Substitutions in an antibody Fv against an Exiguobacterium DUF3139 protein

An arginine stands out at this site, set on a strand with a glutamate next in sequence and a helix aspartate nearby. It belongs to our target, a DUF3139 domain-containing protein from an unclassified Exiguobacterium.

Target sequence: MKKRTFYTFTMLLVLTATVTGALTYKHSHYDEKQEFSKTIDTYLRESNYQQQILTREIMRDSKMGEYFAEVIFKDEPDNTYEIYEIGKGNFKVYGYKNGVEIINRNEAKYITYQE

Starting Fv: VH: EVQLVQSGAEVKKPGASVKVSCKASGYDFTNYLLYWVRQAPGQGLEWIGEIFPEFGTTNFNEKFKSRATLTVDTSTSTAYLELSSLRSEDTAVYYCARVGLNIYWGQGTLVTVSS VL: DIQMTQSPSSLSASVGDRVTITCKASQNIKNYLAWFQQKPGKAPKGLIRSASTLESGVPSRFSGSGSGTDFTLTISSLQPEDFATYYCQQSYSNPPTFGQGTKVEIK

Structure prediction before any mutation:
Amino acid sequence: MKKRTFYTFTMLLVLTATVTGALTYKHSHYDEKQEFSKTIDTYLRESNYQQQILTREIMRDSKMGEYFAEVIFKDEPDNTYEIYEIGKGNFKVYGYKNGVEIINRNEAKYITYQE
Amino acid sequence: EVQLVQSGAEVKKPGASVKVSCKASGYDFTNYLLYWVRQAPGQGLEWIGEIFPEFGTTNFNEKFKSRATLTVDTSTSTAYLELSSLRSEDTAVYYCARVGLNIYWGQGTLVTVSS
Amino acid sequence: DIQMTQSPSSLSASVGDRVTITCKASQNIKNYLAWFQQKPGKAPKGLIRSASTLESGVPSRFSGSGSGTDFTLTISSLQPEDFATYYCQQSYSNPPTFGQGTKVEIK
Repeated sequence: MKKRTFYTFTMLLVLTATVTGALTYKHSHYDEKQEFSKTIDTYLRESNYQQQILTREIMRDSKMGEYFAEVIFKDEPDNTYEIYEIGKGNFKVYGYKNGVEIINRNEAKYITYQE
Repeated sequence: EVQLVQSGAEVKKPGASVKVSCKASGYDFTNYLLYWVRQAPGQGLEWIGEIFPEFGTTNFNEKFKSRATLTVDTSTSTAYLELSSLRSEDTAVYYCARVGLNIYWGQGTLVTVSS
Repeated sequence: DIQMTQSPSSLSASVGDRVTITCKASQNIKNYLAWFQQKPGKAPKGLIRSASTLESGVPSRFSGSGSGTDFTLTISSLQPEDFATYYCQQSYSNPPTFGQGTKVEIK
């Protein structure tokens, strides 16, 4: 048996496993983002917010690994909202101004009830 | 970088229609509100309407509502303004603009309406 | 519709001057006001959003202030590249409306 044939076969197996692992990881994360995007868009439509959207972006919390939507509404251009799914069809909406959470609904009308 | 590249200048006769295109690049086209604004020669700016590409939702200035149509093609990241029943007072530079934390304008499209 | 009235309609100034442009809304628009710069033959360029927030890449000599109905754009030390027409725009109520513009010219 030739050592070169053994190394070639072994390197092909490692390369194939590495490539397969990378493609599976990439595909899985793409699908998760798209599924979350559909969920958030359904929430926005059912809440009748779609006419008020200035920007909408799907983000991932690097520490927690969960997706959220970052939304700016036309009638509150200084406020940034973060929308999380906290259960099946249940959403928590946080409002921020200059990185500081807003808890007063008079200042951030799109936030969900806190408590 | 964010870029909005508009179609070239057009010359039309009264009663015709015009369709102006706005091709976006450098950002996720579906995440941002788009304005259409015009400017007659030597005059100020006039808002025509807006479209949010992800939902296709539109709002119009009542002045244009019966004659203006806003559409998008998300596969090409392109927005369209169609203005029908043209008159001489529709002669203007037509702009698209991506609205957000920063606003980015297309280069403008001159539409000239003359007999 | 909310009317936006700018003052003055035009002004002449020298390089280094402090320039102040005002914009008055016909009703309370909170801080939902933007300022734009437009040079001849060019598209408008965003300067200020939300009455006082500088857009990215805009020089710090530009500043905005005000809320409610009265707003001000200030250029602390006018530069040669600042000769342009300036517009305010409200986004509080549809349709968004623009001021008639203020032309800043070299004296």

All structures and binding outcomes here are computed, and none has been measured. Binder residues carry H: or L: for the heavy or light chain, and target residues have no prefix. Numbering runs sequentially along each chain.

At the start, CDR-H1 makes backbone hydrogen bonds with Leu54 and that arginine, Arg56. CDR-H2 spans the Asp41 helix, the Gln50 loop and Lys74, while the light chain meets the loop carrying Asp75, Pro77 and Asp78. Each step modifies the working design, the best one so far.

1. Benchmarked against the starting Fv, the variant with H:L101K and L:Y32F ranks higher for predicted binding. In CDR-H3, the lysine rests against Ile72, which the leucine only grazes. In CDR-L1, phenylalanine keeps the packing on Asp75 and Pro77 but gives up tyrosine's hydrogen bond to the Asp75 backbone. We cannot divide the credit, and both substitutions enter the working design.

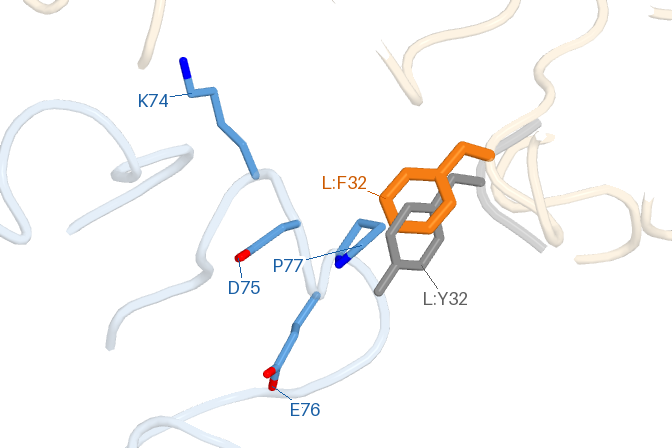
L:Y32F beside Asp75 and Pro77, with the old side chain gray, the new one orange and target residues blue. These views use one predicted model apiece and draw its polar contacts as dashes; some don't hold up in repeat predictions, and the text doesn't count them.

2. H:N31Q, in CDR-H1, is expected to weaken binding. Glutamine keeps the backbone pairing with Arg56 but loses asparagine's additional hydrogen bond to that backbone, and H:Phe52 slips off Arg56. The longer amide probably fits the strand less neatly, even though H:Tyr32 gains packing and a hydrogen bond with Glu57.

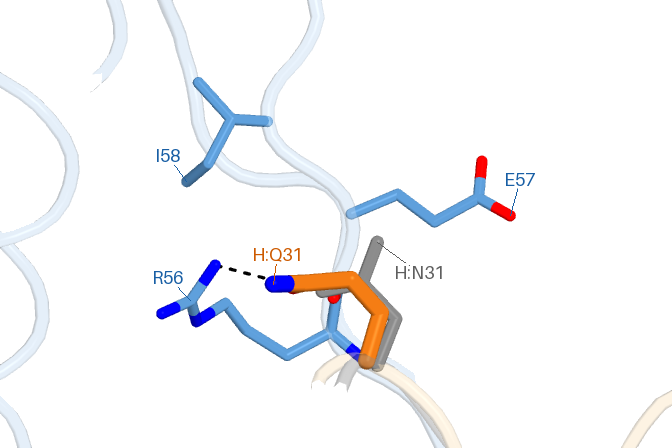
H:N31Q with Arg56, Glu57 and Ile58.

3. Assuming the binder acquires H:N31D, the complex is predicted to be far more stable. Aspartate preserves the backbone pairing, trades asparagine's other hydrogen bonds for a salt bridge with Arg56, and touches Glu57. H:Tyr32 again bonds to Glu57, but it does so with glutamine too, so the charge pair is the likelier cause. The substitution is carried forward.

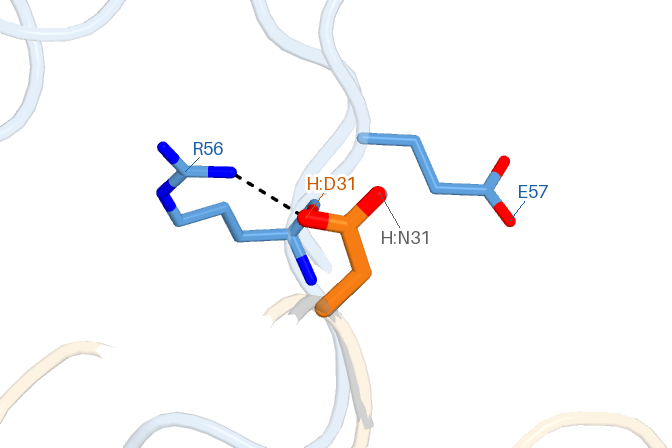
H:N31D next to Arg56 and Glu57.

4. The variant with H:D28Y and H:F55T is likely, by prediction, to bind far less avidly than the working design. H:Asp28 in CDR-H1 has no steady target contact, whereas H:Phe55 in CDR-H2 nestles among Asp41, Leu44, Arg45, Gln50 and Ile53. The variant cannot be placed reliably, and this pair alone cannot tell us which change is responsible.

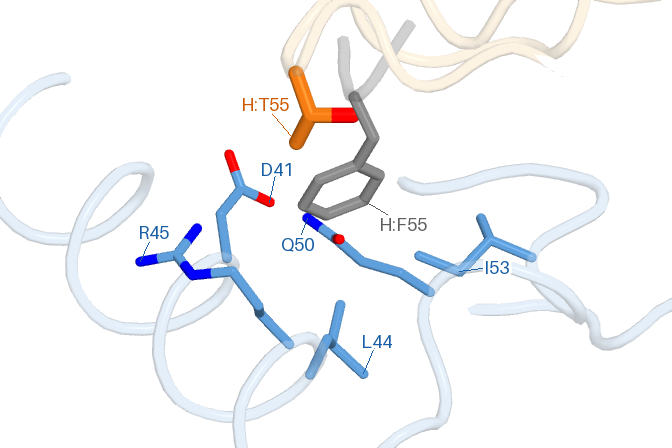
H:F55T among Asp41, Leu44, Arg45, Gln50 and Ile53.

5. Modeling suggests that, upon H:F55T alone, the binder loses much of its affinity. Again no trustworthy pose emerges. Threonine is presumably too small and polar to replace a ring lying between helix and loop, against Leu44 and Ile53. This suffices to account for the previous result and leaves the effect of H:D28Y unknown.

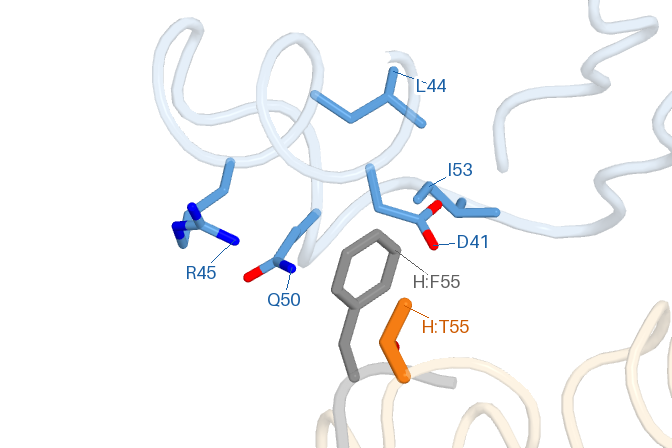
H:F55T with the target's Asp41, Leu44, Arg45, Gln50 and Ile53.

6. Predicted binding after H:F55W deteriorates sharply. Tryptophan keeps most of phenylalanine's neighbors and hydrogen-bonds to Asp41, but it loses Arg45. H:Thr57 also comes away from Gln50 and Gln51, and H:Leu33 from Lys74. The larger ring seems to fit only by disturbing the surrounding interface.

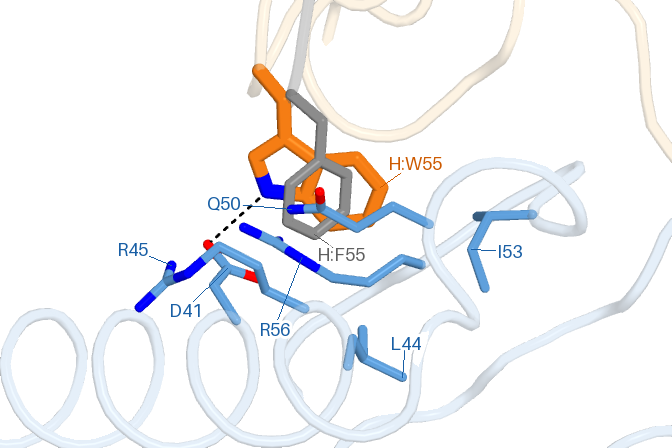
H:F55W amid Asp41, Leu44, Arg45, Gln50 and Ile53.

7. Against the working design, the H:E50M variant ranks far lower for predicted binding. H:Glu50, in CDR-H2, forms a salt bridge with Lys74 that neutral methionine cannot supply. Losing that pair is the natural explanation, although the variant's placement is too uncertain to show what methionine does instead.

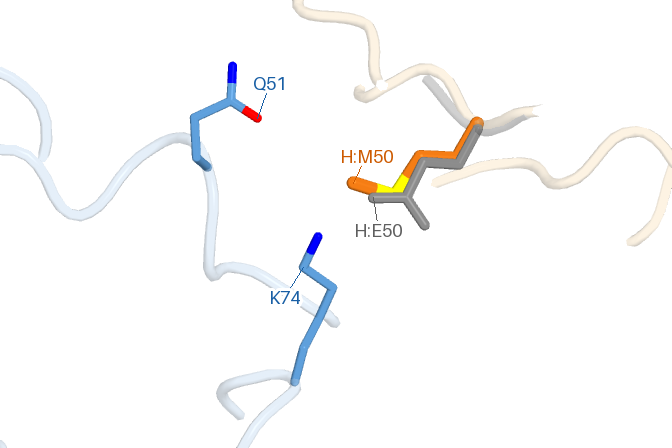
H:E50M laid onto the earlier design's pose, near Gln51 and Lys74.

8. H:F55H together with L:F32W is expected to weaken binding greatly. Histidine brings a smaller, more polar ring to the position facing Leu44 and Ile53, and tryptophan adds bulk where L:Phe32 meets Asp75 and Pro77. With no dependable pose and both changed at once, neither can be singled out.

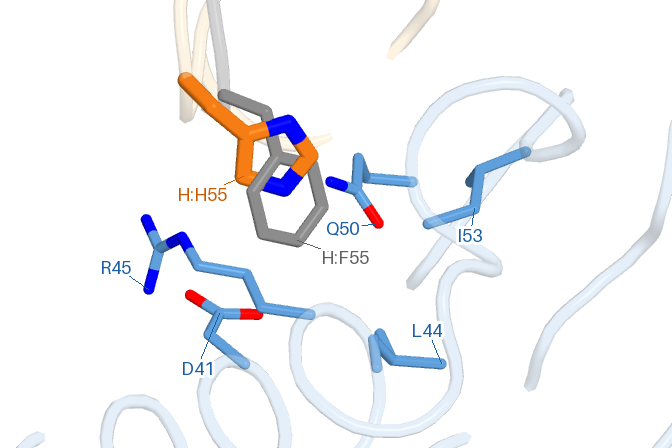
H:F55H laid onto the earlier design's pose, with Asp41, Leu44, Arg45, Gln50 and Ile53.

9. If the binder takes on H:E54R, in CDR-H2, the modeled complex becomes more stable. Glutamate pairs with Arg56 but lies close to the like charge of Asp41. Arginine reverses this, bridging to Asp41 while sitting near Arg56, and H:Phe52 loses its Arg56 contact. Pairing with Asp41 may be worth more because H:Asp31 already serves Arg56. The arginine joins the working design.

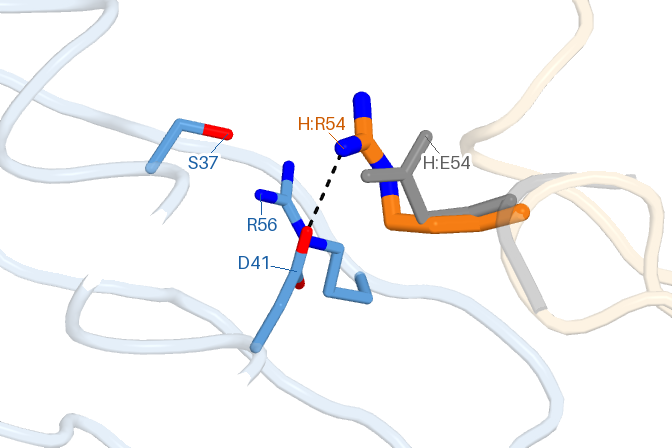
H:E54R with Ser37, Asp41 and Arg56.

10. The H:D31N variant is predicted to bind less avidly than the working design. Restoring asparagine brings back its hydrogen bonds to Arg56 at the cost of the salt bridge. H:Lys101, which by now bridges to Glu57 and Glu70, loses those links as well. The negative charge appears to remain useful alongside H:Arg54, and aspartate stays.

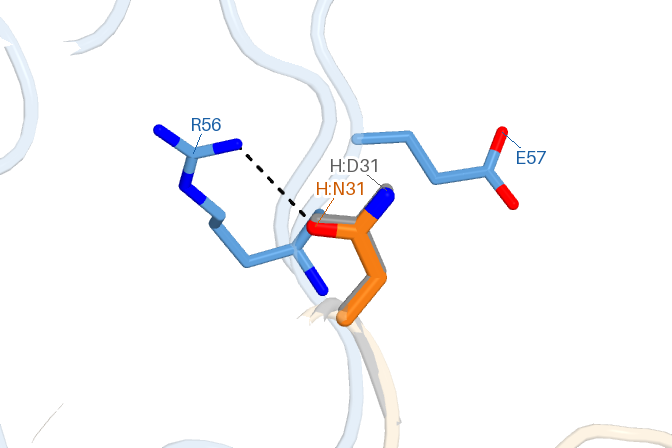
H:D31N beside Arg56 and Glu57.

11. Modeling suggests that with H:L33V, in CDR-H1, the binder retains about the same affinity. Valine keeps the backbone hydrogen bond and the packing with Leu54 but no longer reaches Lys74, so that last contact probably contributes little. With no clear gain, the working design keeps leucine.

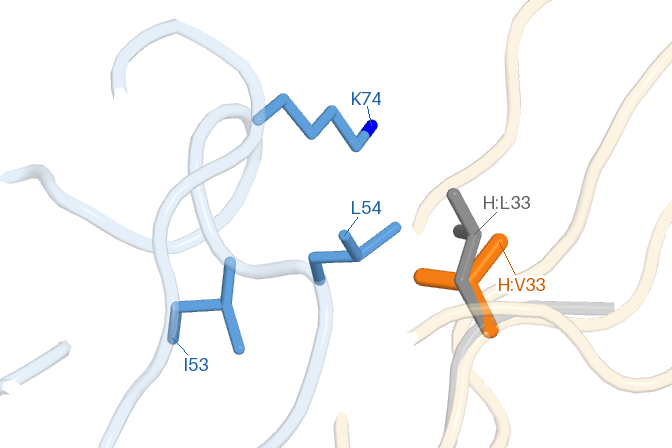
H:L33V near Ile53, Leu54 and Lys74.

12. Computed binding after H:Y32I, also in CDR-H1, deteriorates. Isoleucine still lies against Thr55 but lacks tyrosine's packing and hydrogen bond with Glu57. H:Asp31 and H:Lys101 lose touch with Glu57 too. The tyrosine may help hold this stretch of strand close, and a new salt bridge from L:Arg49 to Asp78 apparently does not compensate.

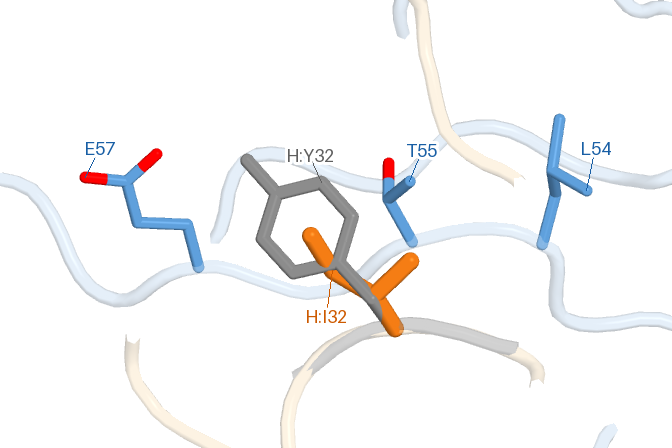
H:Y32I with Leu54, Thr55 and Glu57.

13. Compared with the working design, the H:F52V variant ranks lower for predicted binding. This CDR-H2 phenylalanine sits against Ile53, whereas valine only brushes Ile53 and Gln50. Being hydrophobic is seemingly not enough without the reach to meet the target.

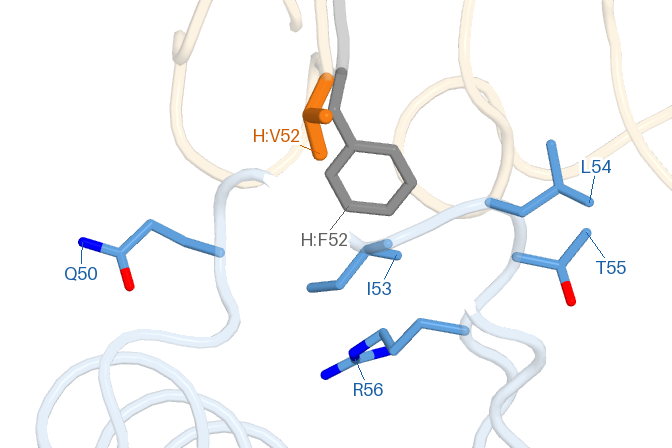
H:F52V alongside Gln50, Ile53 and Arg56.

14. H:T57Y combined with H:G100S is expected to weaken binding. In CDR-H2, tyrosine exchanges threonine's hydrogen bond to the Gln50 backbone for one to Gln51, while H:Asn59 loses its own bond to Gln51. In CDR-H3, serine packs against Leu54 and bonds to Thr55, both of which glycine hardly meets. The new contacts bring no net benefit, but we cannot assign the loss to either substitution.

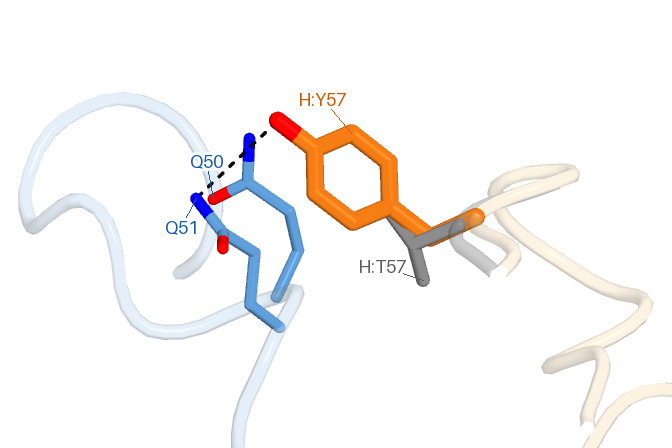
H:T57Y next to Gln50 and Gln51.

15. Should the binder acquire H:F55N, the complex is predicted to be far less stable. Asparagine loses the helix contacts and merely skims Gln50 and Ile53. H:Thr57 lets go of Gln50, and H:Lys101 of Glu57. Like threonine, it probably underfills a space that tryptophan seems to crowd.

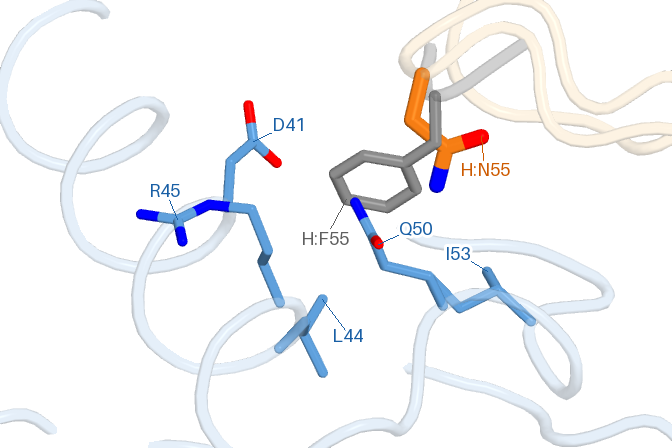
H:F55N among Asp41, Leu44, Arg45, Gln50 and Ile53.

16. The H:N59S variant is expected to bind about as well as the working design. Serine preserves this CDR-H2 position's hydrogen bond to Gln51, and the H:Thr58 backbone picks up a bond to the same residue. Either small polar side chain appears adequate, and asparagine is retained.

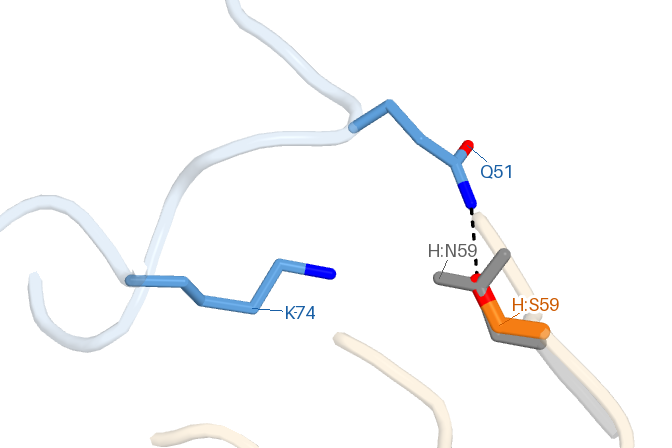
H:N59S with Gln51 and Lys74.

17. Modeling suggests that, upon H:R54Y, the binder loses a great deal of affinity. Tyrosine still lies against Asp41 and Arg56, but hydrogen bonds to Ser37 and Asp41 replace the salt bridge. H:Phe52 regains Arg56, while H:Thr57 loses its bond to the Gln50 backbone. The missing charge plausibly matters, and the rigid ring may also shift the loop.

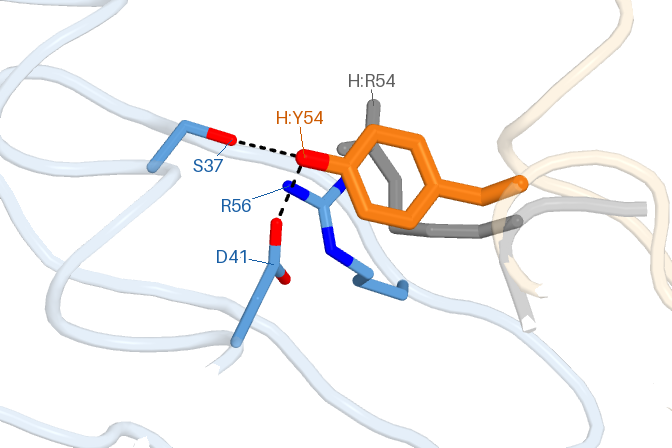
H:R54Y beside Ser37, Asp41 and Arg56.

18. Predicted binding after H:R54N deteriorates. Asparagine hydrogen-bonds to Asp41 but gives up the salt bridge and the packing on Asp41 and Arg56. Both neutral replacements remove the like charge near Arg56 and still fall behind, which suggests that pairing with Asp41 outweighs that repulsion.

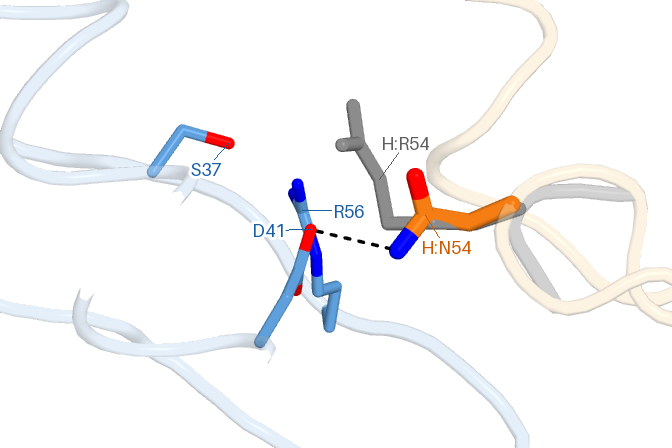
H:R54N near Ser37, Asp41 and Arg56.

The best design overall is the one from step 9, carrying H:N31D, H:E54R, H:L101K and L:Y32F. It ranks far above the start for predicted binding, and its interface is modeled with confidence.

Final Fv: VH: EVQLVQSGAEVKKPGASVKVSCKASGYDFTDYLLYWVRQAPGQGLEWIGEIFPRFGTTNFNEKFKSRATLTVDTSTSTAYLELSSLRSEDTAVYYCARVGKNIYWGQGTLVTVSS VL: DIQMTQSPSSLSASVGDRVTITCKASQNIKNFLAWFQQKPGKAPKGLIRSASTLESGVPSRFSGSGSGTDFTLTISSLQPEDFATYYCQQSYSNPPTFGQGTKVEIK

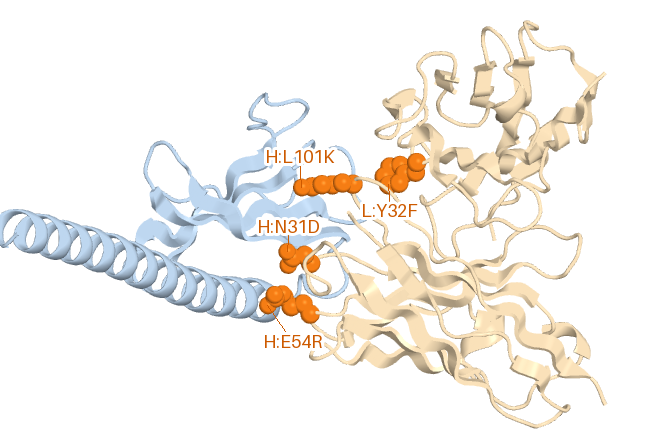
The whole final complex, with the target pale blue, the binder pale orange and side chains that differ from the start as orange spheres.

The predictions favor a binder that answers the target's charges individually: H:Asp31 for Arg56, H:Arg54 for Asp41 and H:Glu50 for Lys74. Every neutral replacement tried at these positions fares worse. H:Lys101 against Glu57, Glu70 and Ile72 fits that picture, though its benefit is seen only jointly with L:Phe32, which rests on Asp75 and Pro77. The hydrogen bonds from L:Asn31 and L:Ser50 to Asp78 remain untested.

They also favor well-fitted aromatic rings, above all H:Phe55 between the helix and Ile53, then H:Phe52 on Ile53 and H:Tyr32 on Thr55 and Glu57. There is some latitude at H:33, where leucine or valine covers Leu54, and at H:59, where asparagine or serine bonds to Gln51. The changes to avoid are neutralizing the paired charges, swapping the heavy-chain rings for smaller side chains, and making H:55 either bulkier or more polar.